# Mutating a nanobody against a Gemmataceae response regulator

The target is a response regulator from Gemmataceae, possibly a single domain of it: MARVLLIDDDPQIRTVCRLLLQCAGFTVTEASNGEEGLRVFGDQPAEVVLCDVFMPGQDGLELIRQLHRQFPEVRIIAMSGGAFAGSMDLLPVARRLGAAAILHKPFQVSEVLETIRRVLDTSTASR

The starting nanobody, numbered sequentially like the target: QVKLQQSGGGLVQPGGSLRLSCAASESIPSFLAMGWYRQAPGNQRELVATIVLEDFINYADSVKGRFTISRDNAKNTVYLQMNNLEPGDTAVYYCNLKLLLGGYTLLDYWGQGTQVTVSS

Modelled complex:
Amino acid sequence: MARVLLIDDDPQIRTVCRLLLQCAGFTVTEASNGEEGLRVFGDQPAEVVLCDVFMPGQDGLELIRQLHRQFPEVRIIAMSGGAFAGSMDLLPVARRLGAAAILHKPFQVSEVLETIRRVLDTSTASR
Amino acid sequence: QVKLQQSGGGLVQPGGSLRLSCAASESIPSFLAMGWYRQAPGNQRELVATIVLEDFINYADSVKGRFTISRDNAKNTVYLQMNNLEPGDTAVYYCNLKLLLGGYTLLDYWGQGTQVTVSS
Repeated sequence: MARVLLIDDDPQIRTVCRLLLQCAGFTVTEASNGEEGLRVFGDQPAEVVLCDVFMPGQDGLELIRQLHRQFPEVRIIAMSGGAFAGSMDLLPVARRLGAAAILHKPFQVSEVLETIRRVLDTSTASR
Repeated sequence: QVKLQQSGGGLVQPGGSLRLSCAASESIPSFLAMGWYRQAPGNQRELVATIVLEDFINYADSVKGRFTISRDNAKNTVYLQMNNLEPGDTAVYYCNLKLLLGGYTLLDYWGQGTQVTVSS
């Protein structure tokens, strides 16, 4: 049973994603910003972090950098809500900072679950 | 408005089996998640089994290996096969379907409840 930390400043998105993940069999912790995310992760480490990179104040990219430096084994999925062209520019940045994948908002529910499965399978396959 | 009709249930001896059914008035592939919950007298309603999409399934620890959730898209029905029933499984069982609308609005639809009684 994998743990997912969900970091997004939109409570409606957090509620929907949490319920989806719990119904799919994941244990879920939540945070509304990057500072809270680091604290929650420290208290209950997760195998996957699903993080919005476009939270106010650029918290998401800095969070990815800090988590990857401190916990290189964690799989980070960056969520992006920008325009297609803007999202393309930020994907390479999030990847360089340590994100294992990116999801574009608004995302399909299936994309969330398939992406998590993929990043966990990639970790298994690298054995 | 989505309507859920539950069937199945009843009285059974320990070790017996029952299958619960929950038929939806709308196509079930439209729903984000489907599941079964139960409530015994004096307790809070608890998750029994859920399925998201076709293959993300979650079971409560107390029913793993004994219960199986499944769905039949052609019949718009979700099932709970309950095997090796124990007195602790006695409860009212509710089906739940969750629909996600645009703007991340989540709607819950609940069945009317079906009594399952396991007696010695």

Nothing here was tested experimentally: all structures and effects on binding are computed predictions.

## 1. Binder position 30

Ser30, in CDR1, has no steady target contact. With asparagine in its place, which way would binding move?

Upward, the model predicts, and this becomes the best design so far. Asn30 makes no steady contact either, so any benefit is probably indirect. Elsewhere, contacts shift: the binder's Asn58 gains a hydrogen bond to the backbone of target Cys23, while its Asp55 loses a salt bridge to Arg117.

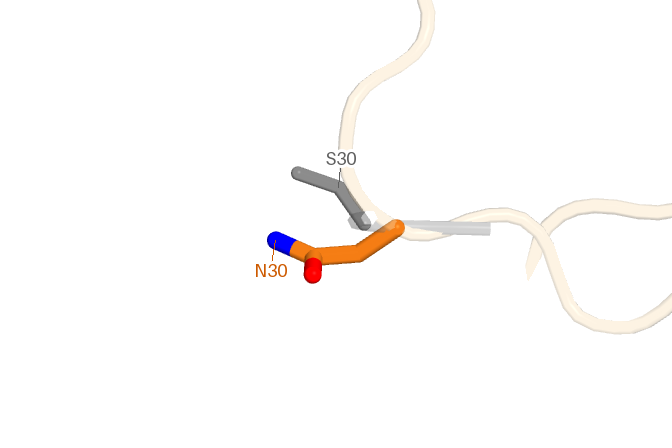
Asparagine in place of Ser30, with the old side chain gray, the new one orange, and no target residue (blue in other close-ups) near enough to draw. Each close-up shows one of several predicted models, with close polar atoms joined by dashes; the text counts only contacts that most of the models share.

## 2. Binder positions 58 and 104

Asn58, in CDR2, bonds to the target's Cys23 backbone and touches Ala24. Tyr104, in CDR3, lies against target Ile13 and Val16 and hydrogen-bonds to Phe107's backbone. Would alanine in place of Asn58, plus arginine in place of Tyr104, loosen the grip?

Yes, predicted grip loosens sharply, and no reliable binding pose emerges. Alanine's side chain cannot hydrogen-bond, and arginine brings charge to a hydrophobic patch. Either could be responsible.

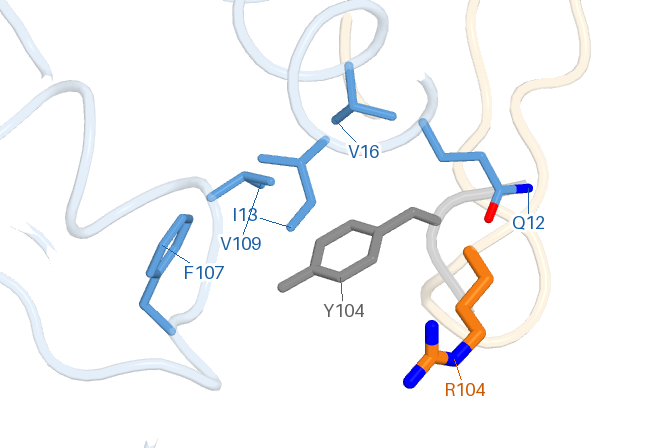
Arginine in place of Tyr104, overlaid on the earlier pose near target Ile13, Val16 and Phe107.

## 3. Binder positions 104 and 106

Near Tyr104, Leu106 rests on target Leu19. Would methionine in place of Tyr104, plus alanine in place of Leu106, mature affinity?

No, predicted affinity erodes. Met104 still reaches Ile13 and Val16 but lacks the hydrogen bond, and Ala106 only grazes Val16 and Leu19. Both losses may matter.

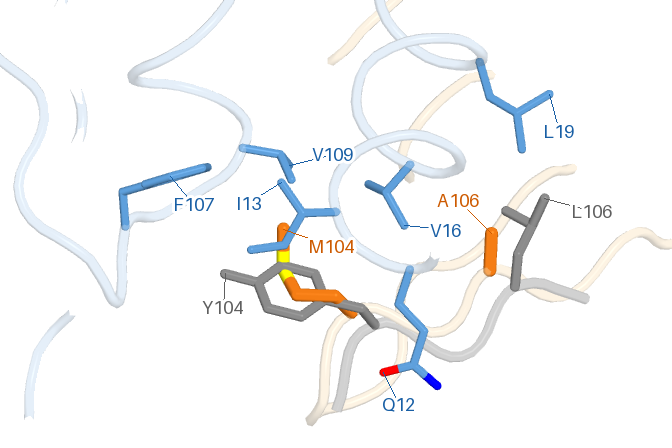
Methionine and alanine in place of Tyr104 and Leu106, near target Ile13, Val16, Leu19 and Phe107.

## 4. Binder positions 56 and 58

Phe56, in CDR2, covers target Ala24, Leu113 and Arg117, while Asn58 bonds to Cys23. Where would binding go with methionine in place of Phe56 and leucine in place of Asn58?

Steeply downward, most likely, and the model cannot place this mutant with confidence. It gives up both a flat ring and a hydrogen-bonding amide, and their effects cannot be separated.

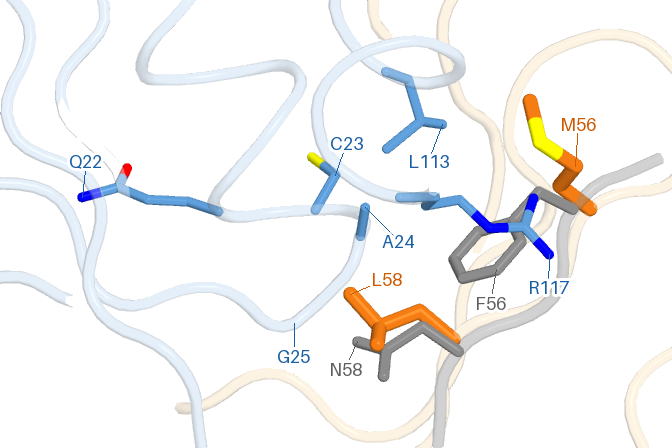
Methionine and leucine in place of Phe56 and Asn58, overlaid on the earlier pose near target Cys23, Ala24, Leu113 and Arg117.

## 5. Binder positions 52 and 104

Val52, in CDR2, sits against target Cys23 and Ala24, and Tyr104 against Ile13 and Val16. Would alanine in place of Val52, plus arginine in place of Tyr104, cost grip?

Yes, the computed loss is large, leaving no trustworthy pose. Arg104 features in a second such result, which casts suspicion on it without isolating it.

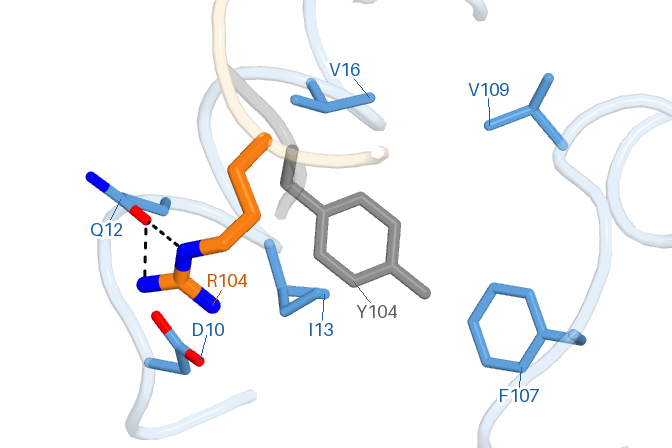
Arginine in place of Tyr104, near target Ile13, Val16 and Phe107.

## 6. Binder positions 52 and 104

Starting from the same contacts, would methionine in place of Val52, plus isoleucine in place of Tyr104, count as affinity maturation?

No, modelled affinity falls greatly and the pose is uncertain. Hydrophobicity alone seems insufficient: methionine may crowd the target helix, and isoleucine lacks tyrosine's reach and hydroxyl.

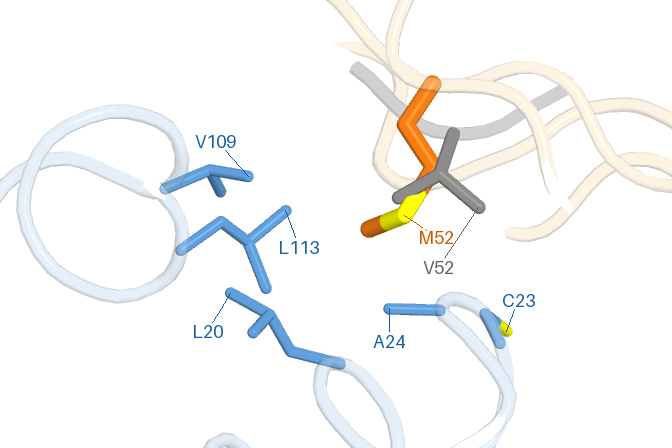
Methionine in place of Val52, near target Leu20, Cys23 and Ala24.

## 7. Binder position 105

Thr105, in CDR3, has no steady target contact. How would binding respond to glutamate in its place?

It is expected to fall. Glu105 finds no steady partner, and neighboring Tyr104 trades target Ile13 and Val16 for Gln12. The mutation may unsettle the loop.

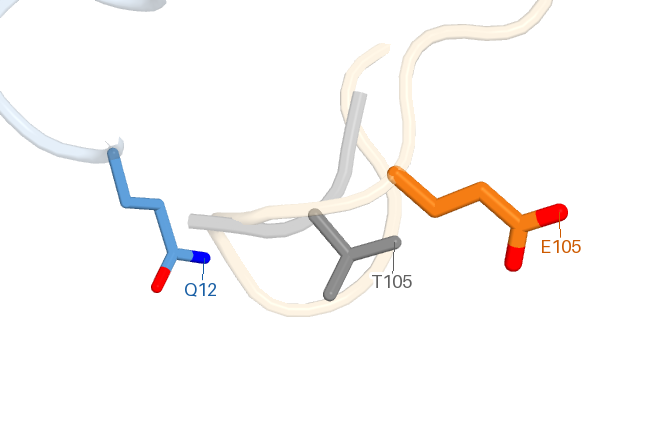
Glutamate in place of Thr105, near target Gln12.

## 8. Binder position 100

Leu100, in CDR3, touches target Val16 and Val109. Would asparagine in its place weaken the hold?

Yes, the predicted hold weakens. Asn100 only brushes Val109, probably because a polar amide is a poor partner for two valines.

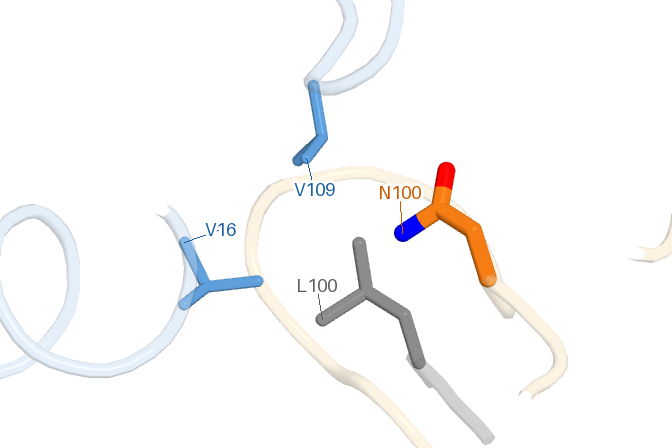
Asparagine in place of Leu100, near target Val16 and Val109.

## 9. Binder positions 53 and 104

Leu53, in CDR2, meets target Leu20 and Ser110, while Tyr104 covers Ile13 and Val16. Would valine in place of Leu53, plus lysine in place of Tyr104, improve affinity?

No, predicted affinity drops heavily, with no dependable pose. Valine may be too short, or lysine's charge unwelcome among hydrophobic residues.

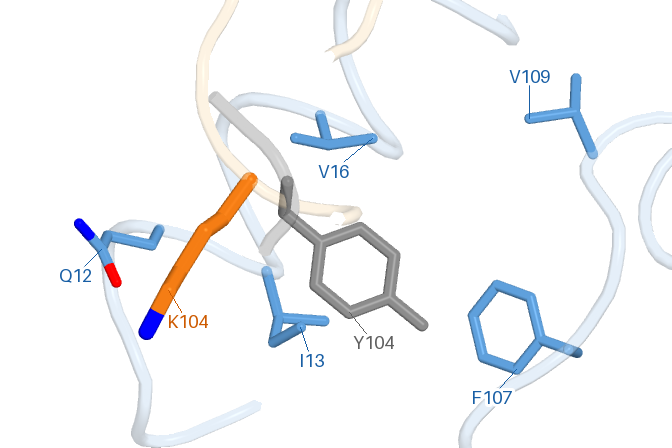
Lysine in place of Tyr104, near target Ile13, Val16 and Phe107.

## 10. Binder position 33

Ala33, in CDR1, rests against target Cys23. Which direction would binding take with threonine in its place?

Far downward, by prediction, and the model settles on no convincing pose. That so modest an enlargement does this suggests little spare room beside Cys23.

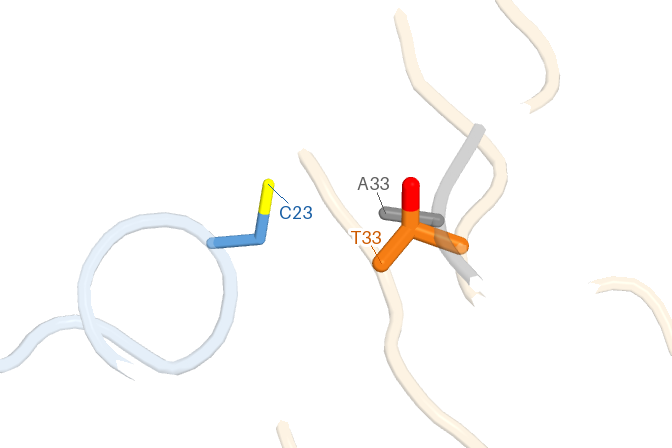
Threonine in place of Ala33, near target Cys23.

## 11. Binder position 52

Val52 touches target Cys23 and Ala24. Would asparagine in its place loosen the grip?

Yes, modelled grip is much looser and the pose unresolved. Asparagine is similar in size, so burying its polar group is the likelier problem.

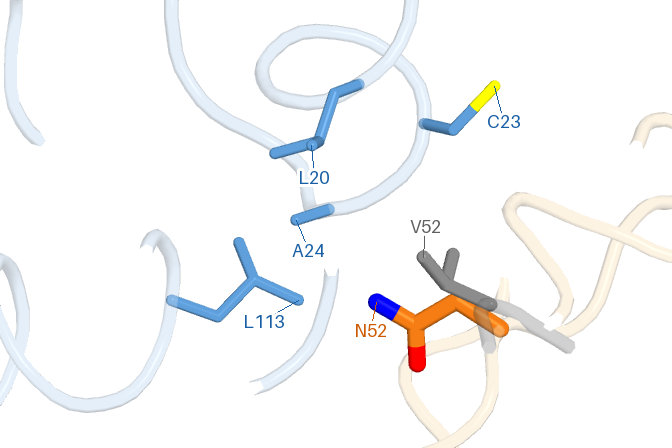
Asparagine in place of Val52, near target Leu20, Cys23 and Ala24.

## 12. Binder positions 102 and 108

Neither Gly102 nor Asp108, both in CDR3, steadily touches the target. Would proline in place of Gly102, plus glutamate in place of Asp108, mature affinity?

Yes, predicted affinity rises, making this the best design so far. Neither new residue makes steady contact, and Tyr104 loses target Val16, so contacts do not explain the gain. Proline might stiffen the loop, but neither mutation is tested alone.

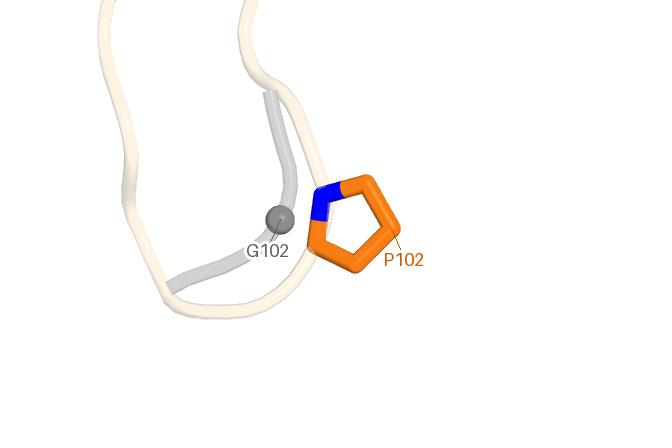
Proline in place of Gly102, with no target residue near enough to draw.

## 13. Binder position 52

Val52 still meets target Cys23 and Ala24. Where would binding move with alanine in its place, this time alone?

Downward, most likely. Ala52 keeps both contacts, but the binder's Asn58 loses its bond to Cys23, and its Glu54 nears the like-charged target Glu114. Valine's bulk may keep CDR2 seated.

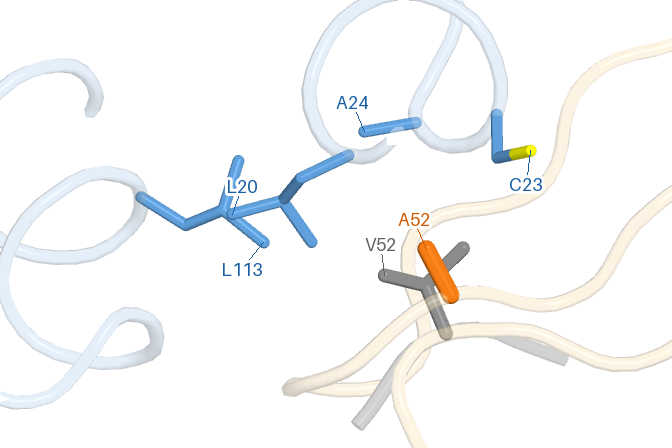
Alanine in place of Val52, near target Leu20, Cys23 and Ala24.

## 14. Binder positions 58 and 100

Asn58 bonds to target Cys23, and Leu100 touches Val16 and Val109. Would alanine in place of Asn58, plus phenylalanine in place of Leu100, sacrifice grip?

Yes, the expected loss is large, and no credible pose results. Every mutant lacking Asn58 fares this way, though each carries another mutation. Here the bulky ring could also interfere.

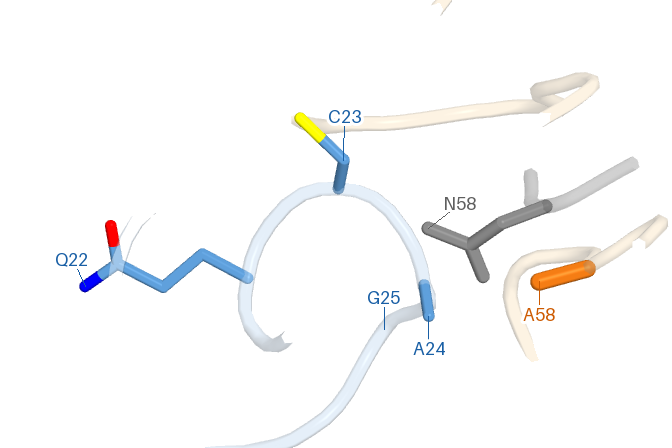
Alanine in place of Asn58, near target Gln22, Cys23 and Ala24.

## 15. Binder position 106

Leu106 rests on target Leu19. Would valine in its place be an affinity-maturing mutation?

Yes, predicted affinity climbs greatly, and this becomes the best design so far. Val106 touches both Val16 and Leu19. The binder's Leu32 gains Leu19 and Tyr104 regains Val16, although Leu100 loses Val16. Compact valine may let the surfaces settle closer while retaining the reach that alanine lacks.

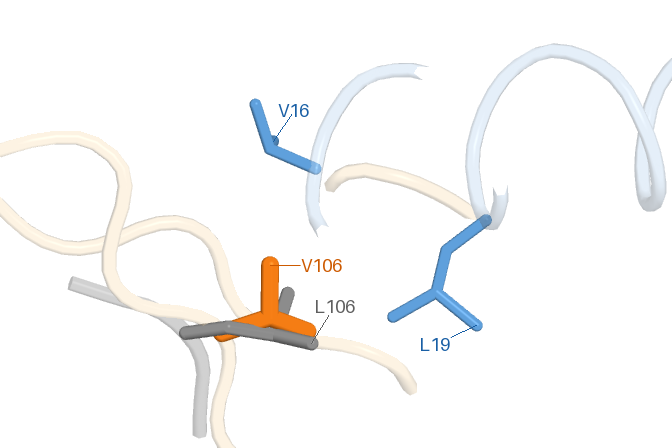
Valine in place of Leu106, near target Val16 and Leu19.

## 16. Binder positions 33 and 53

Ala33 touches target Cys23, and Leu53 now contacts Leu20, Val109, Ser110 and Leu113. How would binding shift with tryptophan in place of Ala33 and phenylalanine in place of Leu53?

Sharply downward, the model predicts, without a reliable pose. Crowding at position 33 would fit the threonine result, though Phe53 may contribute.

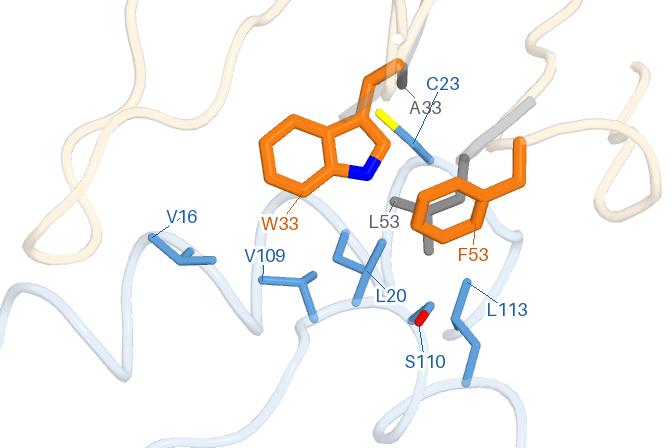
Tryptophan and phenylalanine in place of Ala33 and Leu53, near target Leu20, Cys23, Val109 and Leu113.

## The resulting design

Mutant 15 is the overall best, carrying Asn30, Pro102, Val106 and Glu108. It has a confidently modelled interface and is predicted to bind far better than the starting nanobody.

Its sequence: QVKLQQSGGGLVQPGGSLRLSCAASESIPNFLAMGWYRQAPGNQRELVATIVLEDFINYADSVKGRFTISRDNAKNTVYLQMNNLEPGDTAVYYCNLKLLLPGYTVLEYWGQGTQVTVSS

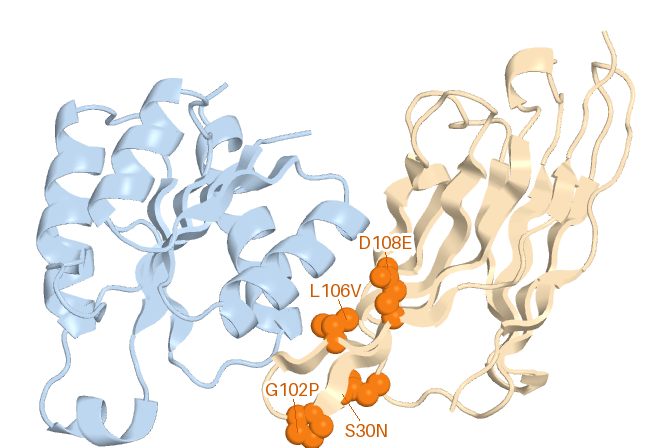
The final complex, with the target pale blue, the binder pale orange and mutated side chains as orange spheres.

## What this target wants

The predictions favor closely fitted hydrophobic side chains, supported by hydrogen bonds to the target's backbone.

Around target Cys23 and Ala24, they favor tiny Ala33 and nonpolar Val52 on the binder, with Thr50 and Asn58 bonding to the backbone. Along target Val16, Leu19, Leu20 and Val109, they favor the binder's aliphatic Leu32, Leu53, Leu100 and especially Val106. Binder Phe56 covers Leu113 and Arg117, while Tyr104 combines a ring against Ile13 and Val16 with a bond to Phe107's backbone. Positions 53, 56, 58 and 104 are changed only in double mutants, so their individual importance is less certain.

The predictions disfavor enlarging binder position 33, shrinking 52, placing polar groups at 52 or 100, and probably putting positive charge at 104. They also disfavor glutamate at 105, where the final design's threonine hydrogen-bonds to target Gln12. Positions without steady contacts remain worth exploring, since predicted gains also come from position 30 and from 102 and 108 together.